Designing a minibinder against a head-to-tail stopper protein

The binder covered a largely strand-built face of the head-to-tail stopper from Caudoviricetes, the tailed phages. This surface had a hydrophobic middle, with charged side chains and loop backbone around its rim.

Target sequence: MYDRRISIVTPGTAADGYSGVTVPDWATATVTEVPFGVEVQPRMTTEDTDDGRRGFIQVGWRVISPPGHVIPLGDLDRIRVEGMADDLDVVGNPGTWEHTSMRHSEIDVEVARG

Starting binder, 68 residues: SEFEDFLEKVKEVFREFLKQGFMTEKQVKQLAKNIYEDFGDLGFSDDEYDRIRETLFDLYYEYKEENQ

Predicted complex (target, then binder):
């Protein structure tokens, strides 16, 4: 069930030389191992159907932590799943799923672009 | 047909799952179940969804043989 190991990938920061605005820098990212196992469920998902073909389906996963364990995901963080070829971007708002006395995370993810 | 078009899209996306190097037999079962549940309103028959599941397992084992 919760048999997958994941890490949180937090980008570094770099300044845009013209504006001084900070941007994410994936080359200097830090990787923090999550100290508990999770479940990673593959799911085929639809995006909003704006491509004019017979529906659009794509690769996705849902990452689910055990009861009483919250994945400490920051706004810009990606998820690295042990054994998976690419890091994953978060889709939507992480941690919005079900609050109980045994709080946990359910996070929808897709292959990161960039 | 509408089913055959859907099946071809499912196969295309499933090949992307395989490239991630992550799939197990358990996860192929989970994916087939999720397709049945998430796309059940497309109106395909139970036999057609069974064919999707069988196709996913066929592709899975073919991929494992070619890459091991």
């Amino acid at each position: 069930m919760y048999d997958r190991r994941i890490s949180i990938v937090t980008p570094g920061t770099a300044a845009d030389g013209y504006s001084g605005v900070t941007v994410p820098d994936w080359a200097t990212a830090t990787v923090t191992e999550v100290p508990f196992g999770v479940e990673v469920q593959p799911r085929m998902t639809t995006e909003d159907t704006d491509d004019g073909r017979r529906g659009f389906i794509q690769v996705g996963w849902r990452v689910i932590s055990p009861p009483g364990h919250v994945i400490p995901l920051g706004d810009l963080d990606r998820i690295r799943v042990e054994g998976m070829a690419d890091d994953l971007d978060v889709v939507g708002n992480p941690g919005t799923w079900e609050h109980t006395s045994m709080r946990h995370s359910e996070i929808d993810v897709e292959v990161a672009r960039g | 047909s509408e089913f055959e078009d859907f099946l071809e899209k499912v196969k295309e996306v499933f090949r992307e799952f395989l490239k991630q190097g992550f799939m197990t037999e358990k996860q192929v079962k989970q994916l087939a179940k999720n397709i049945y549940e998430d796309f059940g309103d497309l109106g395909f028959s139970d036999d057609e969804y069974d064919r999707i599941r069988e196709t996913l397992f066929d592709l899975y084992y073919e991929y494992k043989e070619e890459n091991q």

Two binder helices and their connecting loop lay across the target's Pro42, Met44, Ile57, Val59 and Trp61, flanked by its Arg4, Glu39 and Arg43. All structures and binding outcomes here came from a prediction model, and none was measured experimentally. Each round mutated the best binder so far, called the reference, and was compared with it.

Round 1. F22L/L31F changed the binder's loop residue Phe22, which touched the target's Arg4, Val40 and Met84, and Leu31 in helix 2, which lay on target residues Pro42, Arg43 and Met44. The variant ranked worse. The model could not place it confidently, so there were no new contacts to interpret. An aromatic ring may have crowded the leucine's site, but the mutations were not separated.

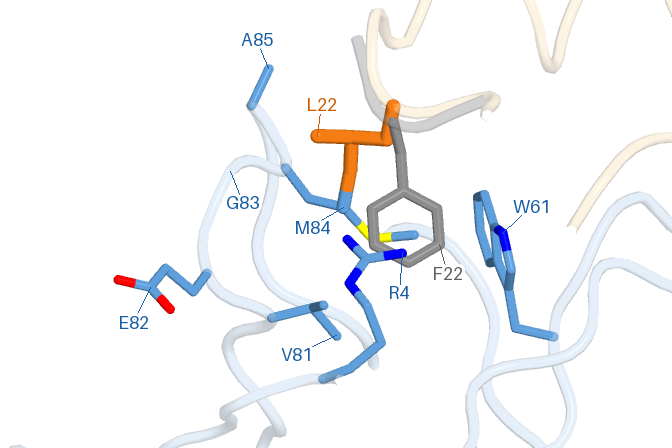
F22L near the target's Arg4, Trp61 and Met84, with the old side chain gray, the new one orange and target residues blue. These views use one predicted model apiece and draw its polar contacts as dashes; the text follows the consensus of the predictions, so the two can differ.

Round 2. F17M replaced a binder ring in helix 1 that spanned the target's Pro42 to Met44 and Val59 to Trp61. Predicted binding was about the same, and the reference stayed. Methionine gave up Gly60 and Trp61 but kept the rest, suggesting that a flexible hydrophobic chain could stand in for the ring.

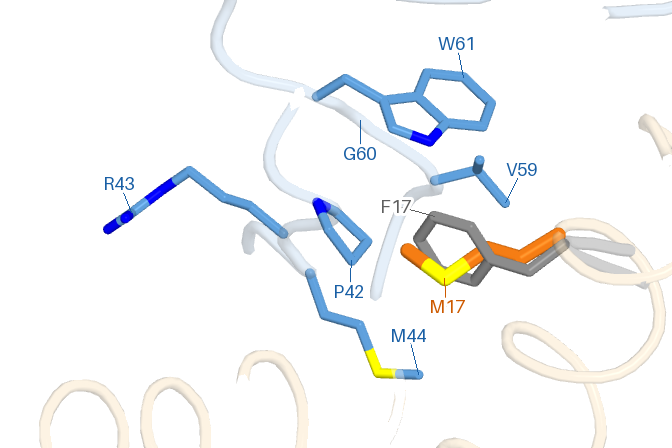
F17M beside the target's Pro42, Met44, Val59 and Trp61.

Round 3. V13F/K19E/Q27D altered the binder's Val13, which sat against target Met44 and Ile57 to Val59; Lys19, which grazed target Ala85; and Gln27, which hydrogen-bonded to the target's Arg4 and Val40 backbone and touched Pro42. It scored below the reference, with no reliable binding geometry. Phenylalanine may have been too bulky, or aspartate too short for glutamine's bonds.

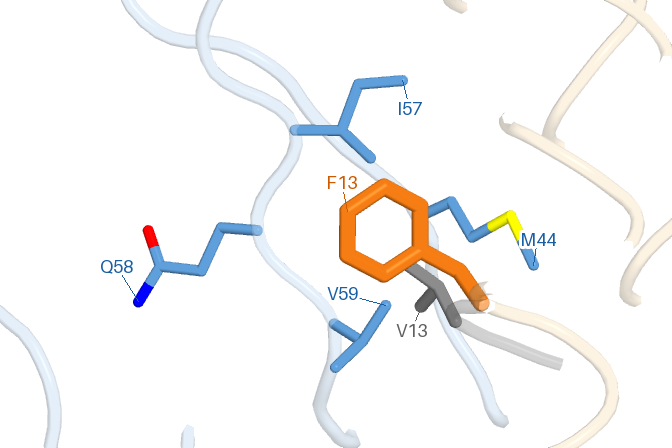
V13F beside the target's Met44, Ile57, Gln58 and Val59.

Round 4. F17M/D38E paired the same methionine substitution with a longer acid in helix 2, where the binder's Asp38 formed a salt bridge to target Arg43. This design ranked better and became the reference. Met17 touched the target's Pro42, Val59 and Trp61, while Glu38 rested on Thr45 without the salt bridge. Binder Phe39 also reached Thr45, and binder Asn34 moved its backbone hydrogen bond from target Pro42 to Met44. Since F17M alone had been neutral, D38E or the pairing probably helped, perhaps by reseating helix 2.

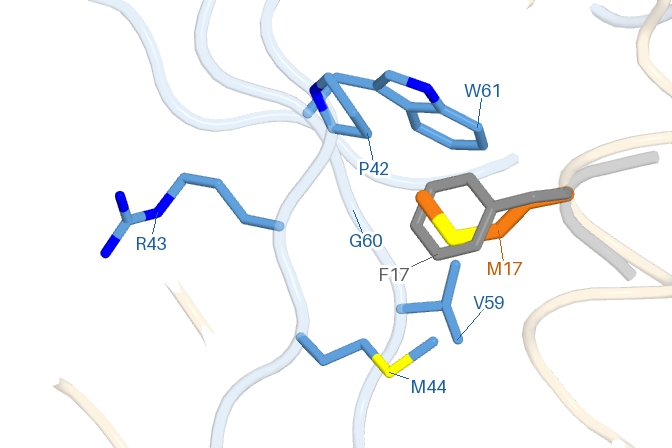
F17M among the target's Pro42, Arg43, Met44, Val59 and Trp61.

Round 5. K19M removed a charge from helix 1, where the binder's lysine only brushed target Ala85. The ranking hardly moved, and the mutation was not kept. Methionine was just as distant, so its hydrophobic chain apparently had little to bury against.

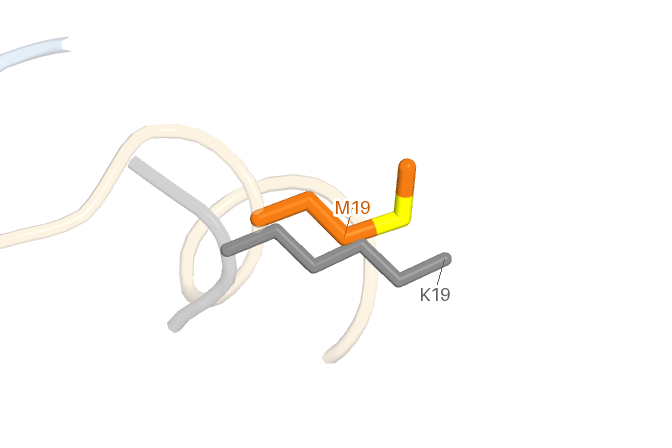
K19M, with no target residue close enough to be drawn.

Round 6. F22Q/N34D/I35V changed the binder's Phe22, then against target Arg4, Val40, Trp61 and Met84; Asn34, which touched target Arg43 and bonded to the Met44 backbone; and Ile35, also on Met44. Predicted binding was weaker. Val35 still reached Met44, but neither Gln22 nor Asp34 held a lasting contact. Aspartate lacks asparagine's amide hydrogen-bond donor, which offered one possible explanation among several.

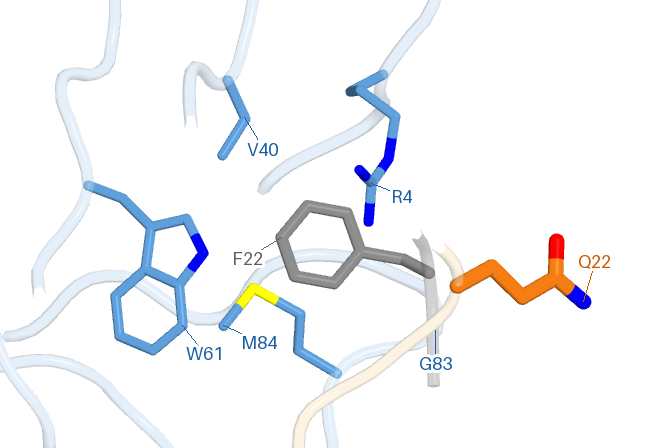
F22Q near the target's Arg4, Val40, Trp61 and Met84.

Round 7. V13L/K26R/F57L involved the binder's Val13, on target Met44 and Val59; Lys26 in helix 2, salt-bridged to target Glu39; and Phe57 in helix 3, off the interface. The variant scored far above the reference and replaced it. Leu13 now lay on the target's Ile57 and Val59, and Arg26 bridged both Asp3 and Glu39 while touching Met1. Binder Leu57 remained off the interface, and binder Gln20 gained target Val111. Leucine's reach and arginine's broad charged group plausibly suited these patches, but no mutation could be credited alone.

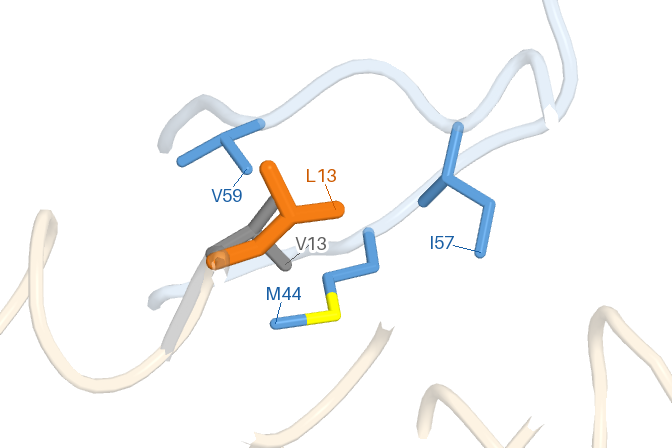
V13L beside the target's Met44, Ile57 and Val59.

Round 8. G21T/F22M changed the binder's loop. Gly21 skimmed the target's Gly83 and Met84, while Phe22 touched Gly83 and bonded through its backbone to target Arg4. The pair ranked level with the reference and was set aside. Thr21 hydrogen-bonded to the target's Arg4 and Gly83 backbone and touched Trp61 and Met84, but Met22 scarcely reached Arg4, and the binder's Gln20 and Gln27 lost hydrogen bonds. Gains and losses may have cancelled.

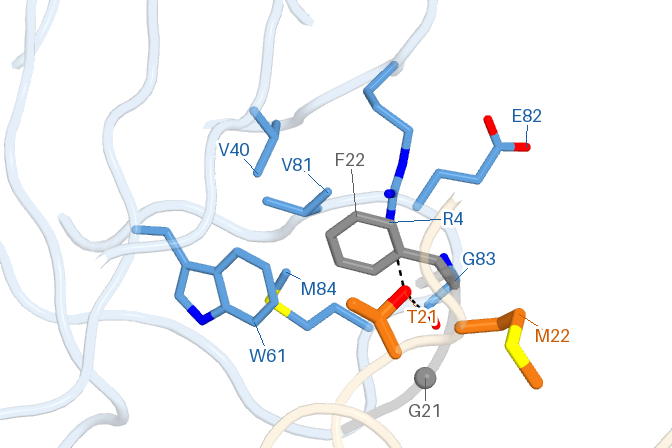
G21T/F22M near the target's Arg4, Trp61, Gly83 and Met84.

Round 9. F6M/Q20H/L31K replaced the binder's Phe6, on target Ile57; Gln20, which lay against target Trp61 and Val111 and hydrogen-bonded to Ala85 and Asp86; and Leu31, over target Pro42 to Met44. Predicted binding was far weaker, and no dependable pose emerged. Lysine would have put a positive charge on a hydrophobic patch beside the target's Arg43, a plausible cause that was not isolated.

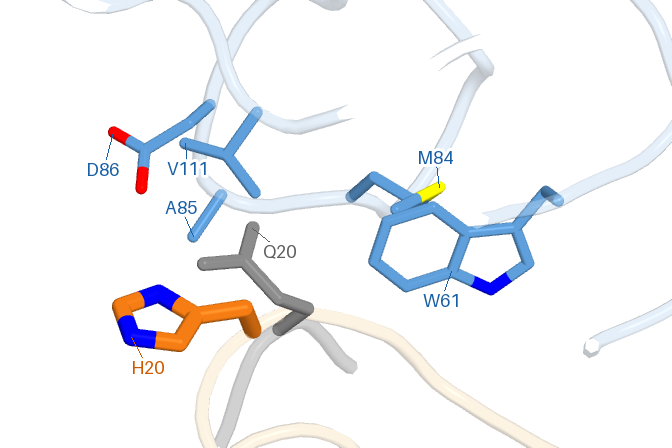
Q20H, with the variant laid onto the earlier design's pose, near the target's Trp61, Ala85, Asp86 and Val111.

Round 10. D47E lengthened an acid in the binder's helix 3 that had no regular contact with the target. It scored about the same and was dropped. Glutamate also stayed off the interface, as might be expected of so modest a change.

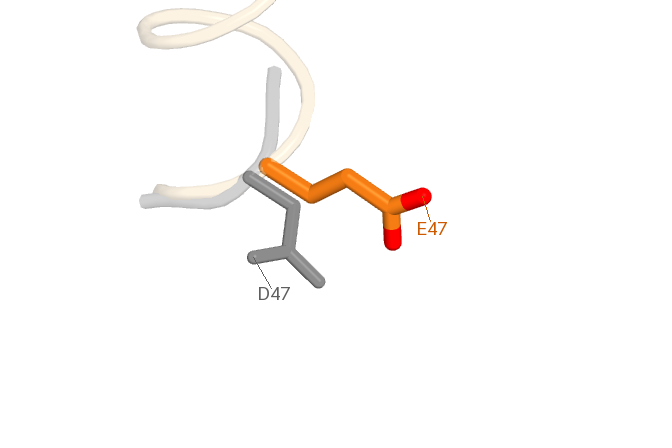
D47E, with no target residue within drawing range.

Round 11. Q20V/F22Y/F39S altered the binder's Gln20, bonded to target Ala85 and Asp86; Phe22, at target Arg4 and Gly83; and Phe39, which covered target Met44, Thr45, Thr46 and Ile57. The design ranked worse. Val20 kept its backbone bond to Ala85 but lost Asp86, Tyr22 retained only the backbone bond to Arg4, and Ser39 made no persistent contact. Uncovering the phenylalanine's broad patch and losing the glutamine's bonds could both have been costly.

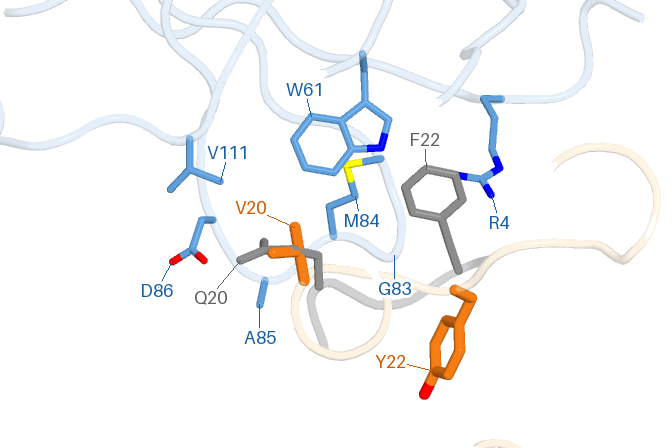
Q20V/F22Y near the target's Arg4, Trp61, Ala85, Asp86 and Val111.

Round 12. M17N put a short amide where the binder's methionine lay on target Pro42, Val59 and Trp61. This single mutation scored far below the reference. Asparagine still touched Val59 and Trp61 but lost Pro42. With phenylalanine and methionine both accepted here, the likely problem was a polar group buried on a hydrophobic surface without hydrogen-bond partners.

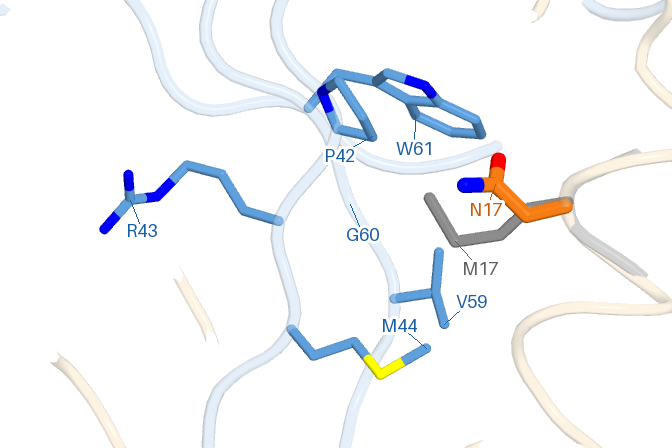
M17N among the target's Pro42, Val59 and Trp61.

Round 13. F22G removed the binder side chain that touched target Gly83, at the loop position whose backbone bonded to target Arg4. Predicted binding was stronger, and this became the reference. Gly22 kept the Arg4 bond and added a backbone-to-backbone hydrogen bond with Gly83, while binder Glu38 formed a salt bridge to target Arg43. Glycine's small size and flexibility probably let the two loops approach more closely, an advantage no other residue tried here shared.

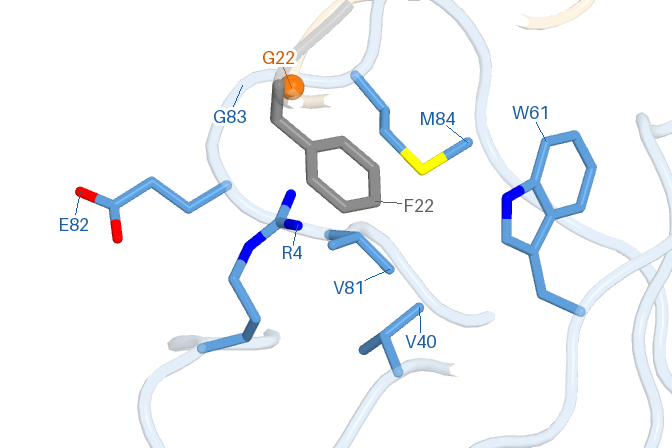
F22G near the target's Arg4, Gly83 and Met84.

Round 14. R26Y/G40S/K64E replaced the binder's Arg26, salt-bridged to target Asp3 and Glu39, along with Gly40 and Lys64, both off the interface. The ranking was essentially unchanged, so the reference stood. Tyr26 only grazed Glu39, and Ser40 and Glu64 found no partners. The salt bridges were perhaps worth little at the rim, or a new contact between binder Leu42 and target Arg54 compensated.

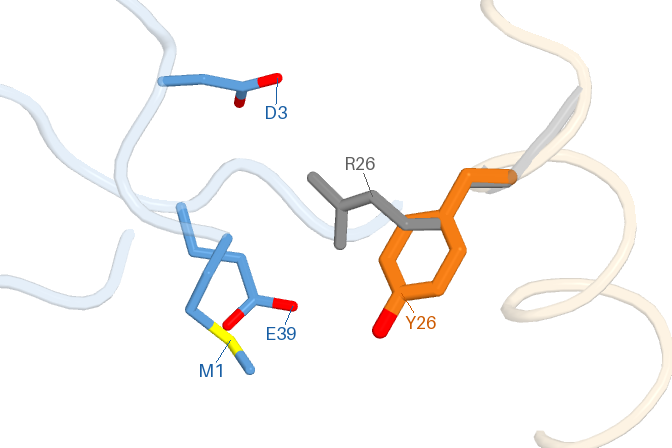
R26Y near the target's Met1, Asp3 and Glu39.

Round 15. E2D/Q20E/Q30A changed the binder's Glu2, which had no target partner; Gln20, bonded to target Ala85 and Asp86; and Gln30, hydrogen-bonded to target Glu39. It scored on a par with the reference and was not adopted. Asp2 and Ala30 made no regular contacts. Glu20 kept glutamine's packing and the bonds to the target backbone, although its charge sat near that of Asp86. Preserving the shape seemed sufficient, and Gln30's bond appeared dispensable.

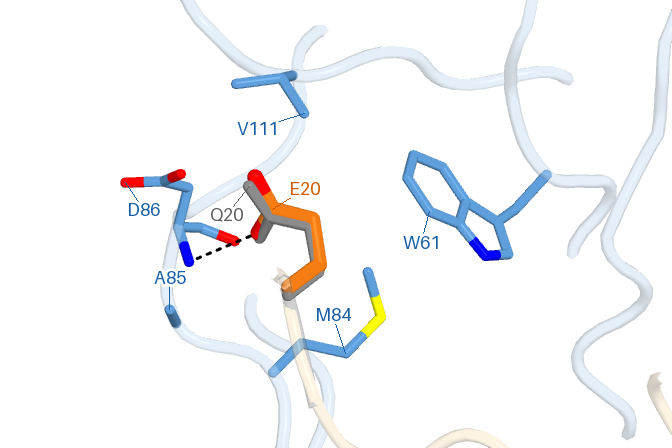
Q20E beside the target's Trp61, Met84, Ala85, Asp86 and Val111.

Round 16. L13D/K19L replaced the binder's Leu13, on target Ile57 and Val59, and Lys19, now clear of the target. Predicted binding barely changed, and neither mutation was retained. Asp13 touched only Val59, Leu19 remained clear, and binder Lys9 picked up target Ile57. The contacts did not fully explain this tolerance of charge, which cautioned against crediting leucine alone for round 7.

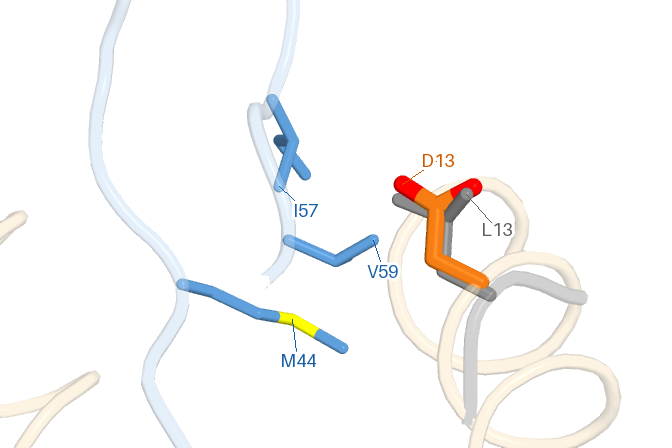
L13D beside the target's Met44, Ile57 and Val59.

Round 17. F6M/Q20F/R26N altered the binder's Phe6, on target Ile57; Gln20, lodged among target Trp61, Met84, Asp86 and Val111; and Arg26, paired with target Asp3 and Glu39. The result ranked below the reference. Met6 and Asn26 lost their contacts, Phe20 lost Met84 and Asp86, and binder Phe39 slipped off target Met44 and Thr45. Since Arg26 had proved replaceable, the other losses seemed likelier causes.

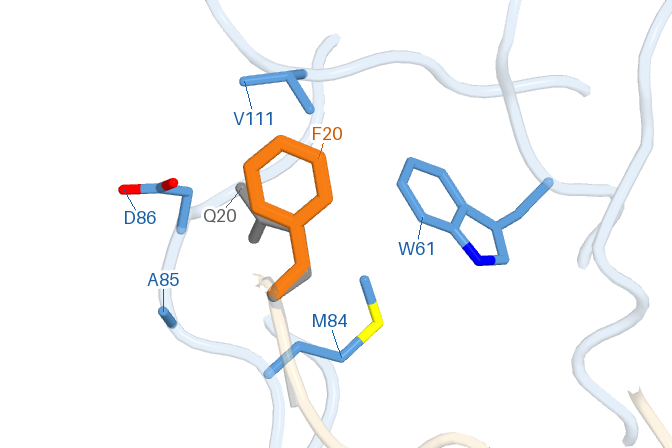
Q20F near the target's Trp61, Met84, Asp86 and Val111.

Round 18. Q20Y/Q27W put aromatic rings in place of the binder's Gln20, bonded to target Ala85 and Asp86, and Gln27, which touched target Pro42 and bonded to the Val40 backbone. Predicted binding was weaker. Trp27 kept those contacts and spread onto the target's Arg4, Trp61 and Met84, but Tyr20 lost Met84 and Asp86, and binder Met23 left target Pro42. The added bulk may have displaced better-fitting interactions.

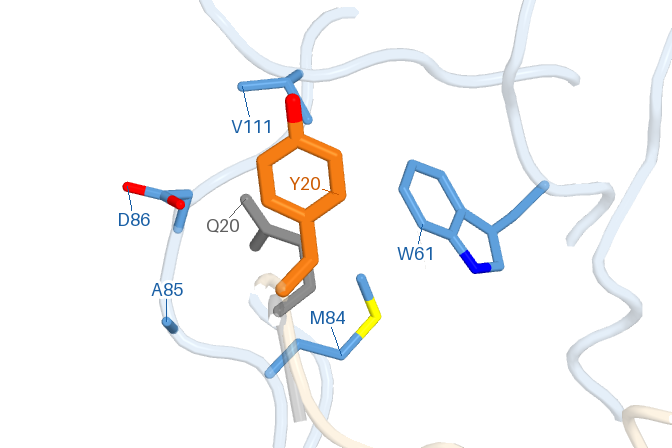
Q20Y near the target's Trp61, Met84, Asp86 and Val111.

The best design overall came from round 13 and carried V13L/F17M/F22G/K26R/D38E/F57L. It ranked far better than the starting binder, and its predicted interface was confident.

Final sequence: SEFEDFLEKVKELFREMLKQGGMTERQVKQLAKNIYEEFGDLGFSDDEYDRIRETLLDLYYEYKEENQ

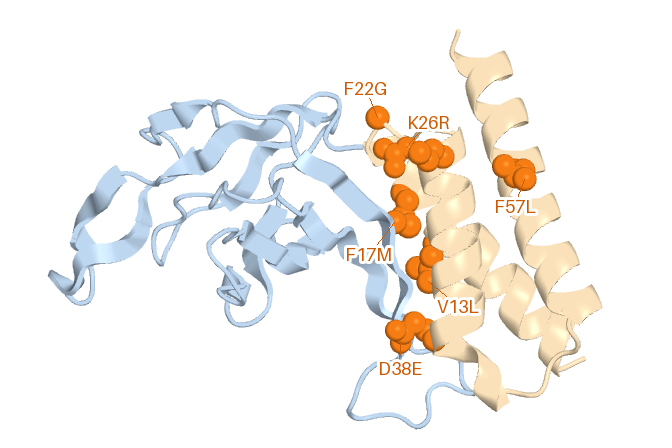
The whole final complex, with the target pale blue, the binder pale orange and side chains that differ from the start as orange spheres.

The predictions favored hydrophobic cover for the middle of this face. The clearest case was binder position 17, where methionine or phenylalanine suited the target's Pro42, Val59 and Trp61 and asparagine did not. The binder's Phe6, Val10, Leu13, Leu31, Ile35 and Phe39 extended that cover over target Met44, Ile57 and their neighbors. Position 13 was forgiving, whereas designs with a ring or a charge at 31, or serine at 39, fared worse, always alongside other mutations.

At the edges, the predictions favored hydrogen bonds to the target's backbone. Glycine at binder position 22 suited target Arg4 and Gly83, and glutamine or glutamate at 20 suited target Ala85 and Asp86. The binder's Gln27 and Asn34 bonded to the backbone of target Val40 and Met44. Binder Glu38 near target Arg43 and Thr45 appeared useful, while the polar links from binder positions 26 and 30 to target Glu39 were replaceable. The changes to avoid were a small polar residue at 17 and, less certainly, rings or valine at 20, aspartate at 27 or 34, and tryptophan at 27.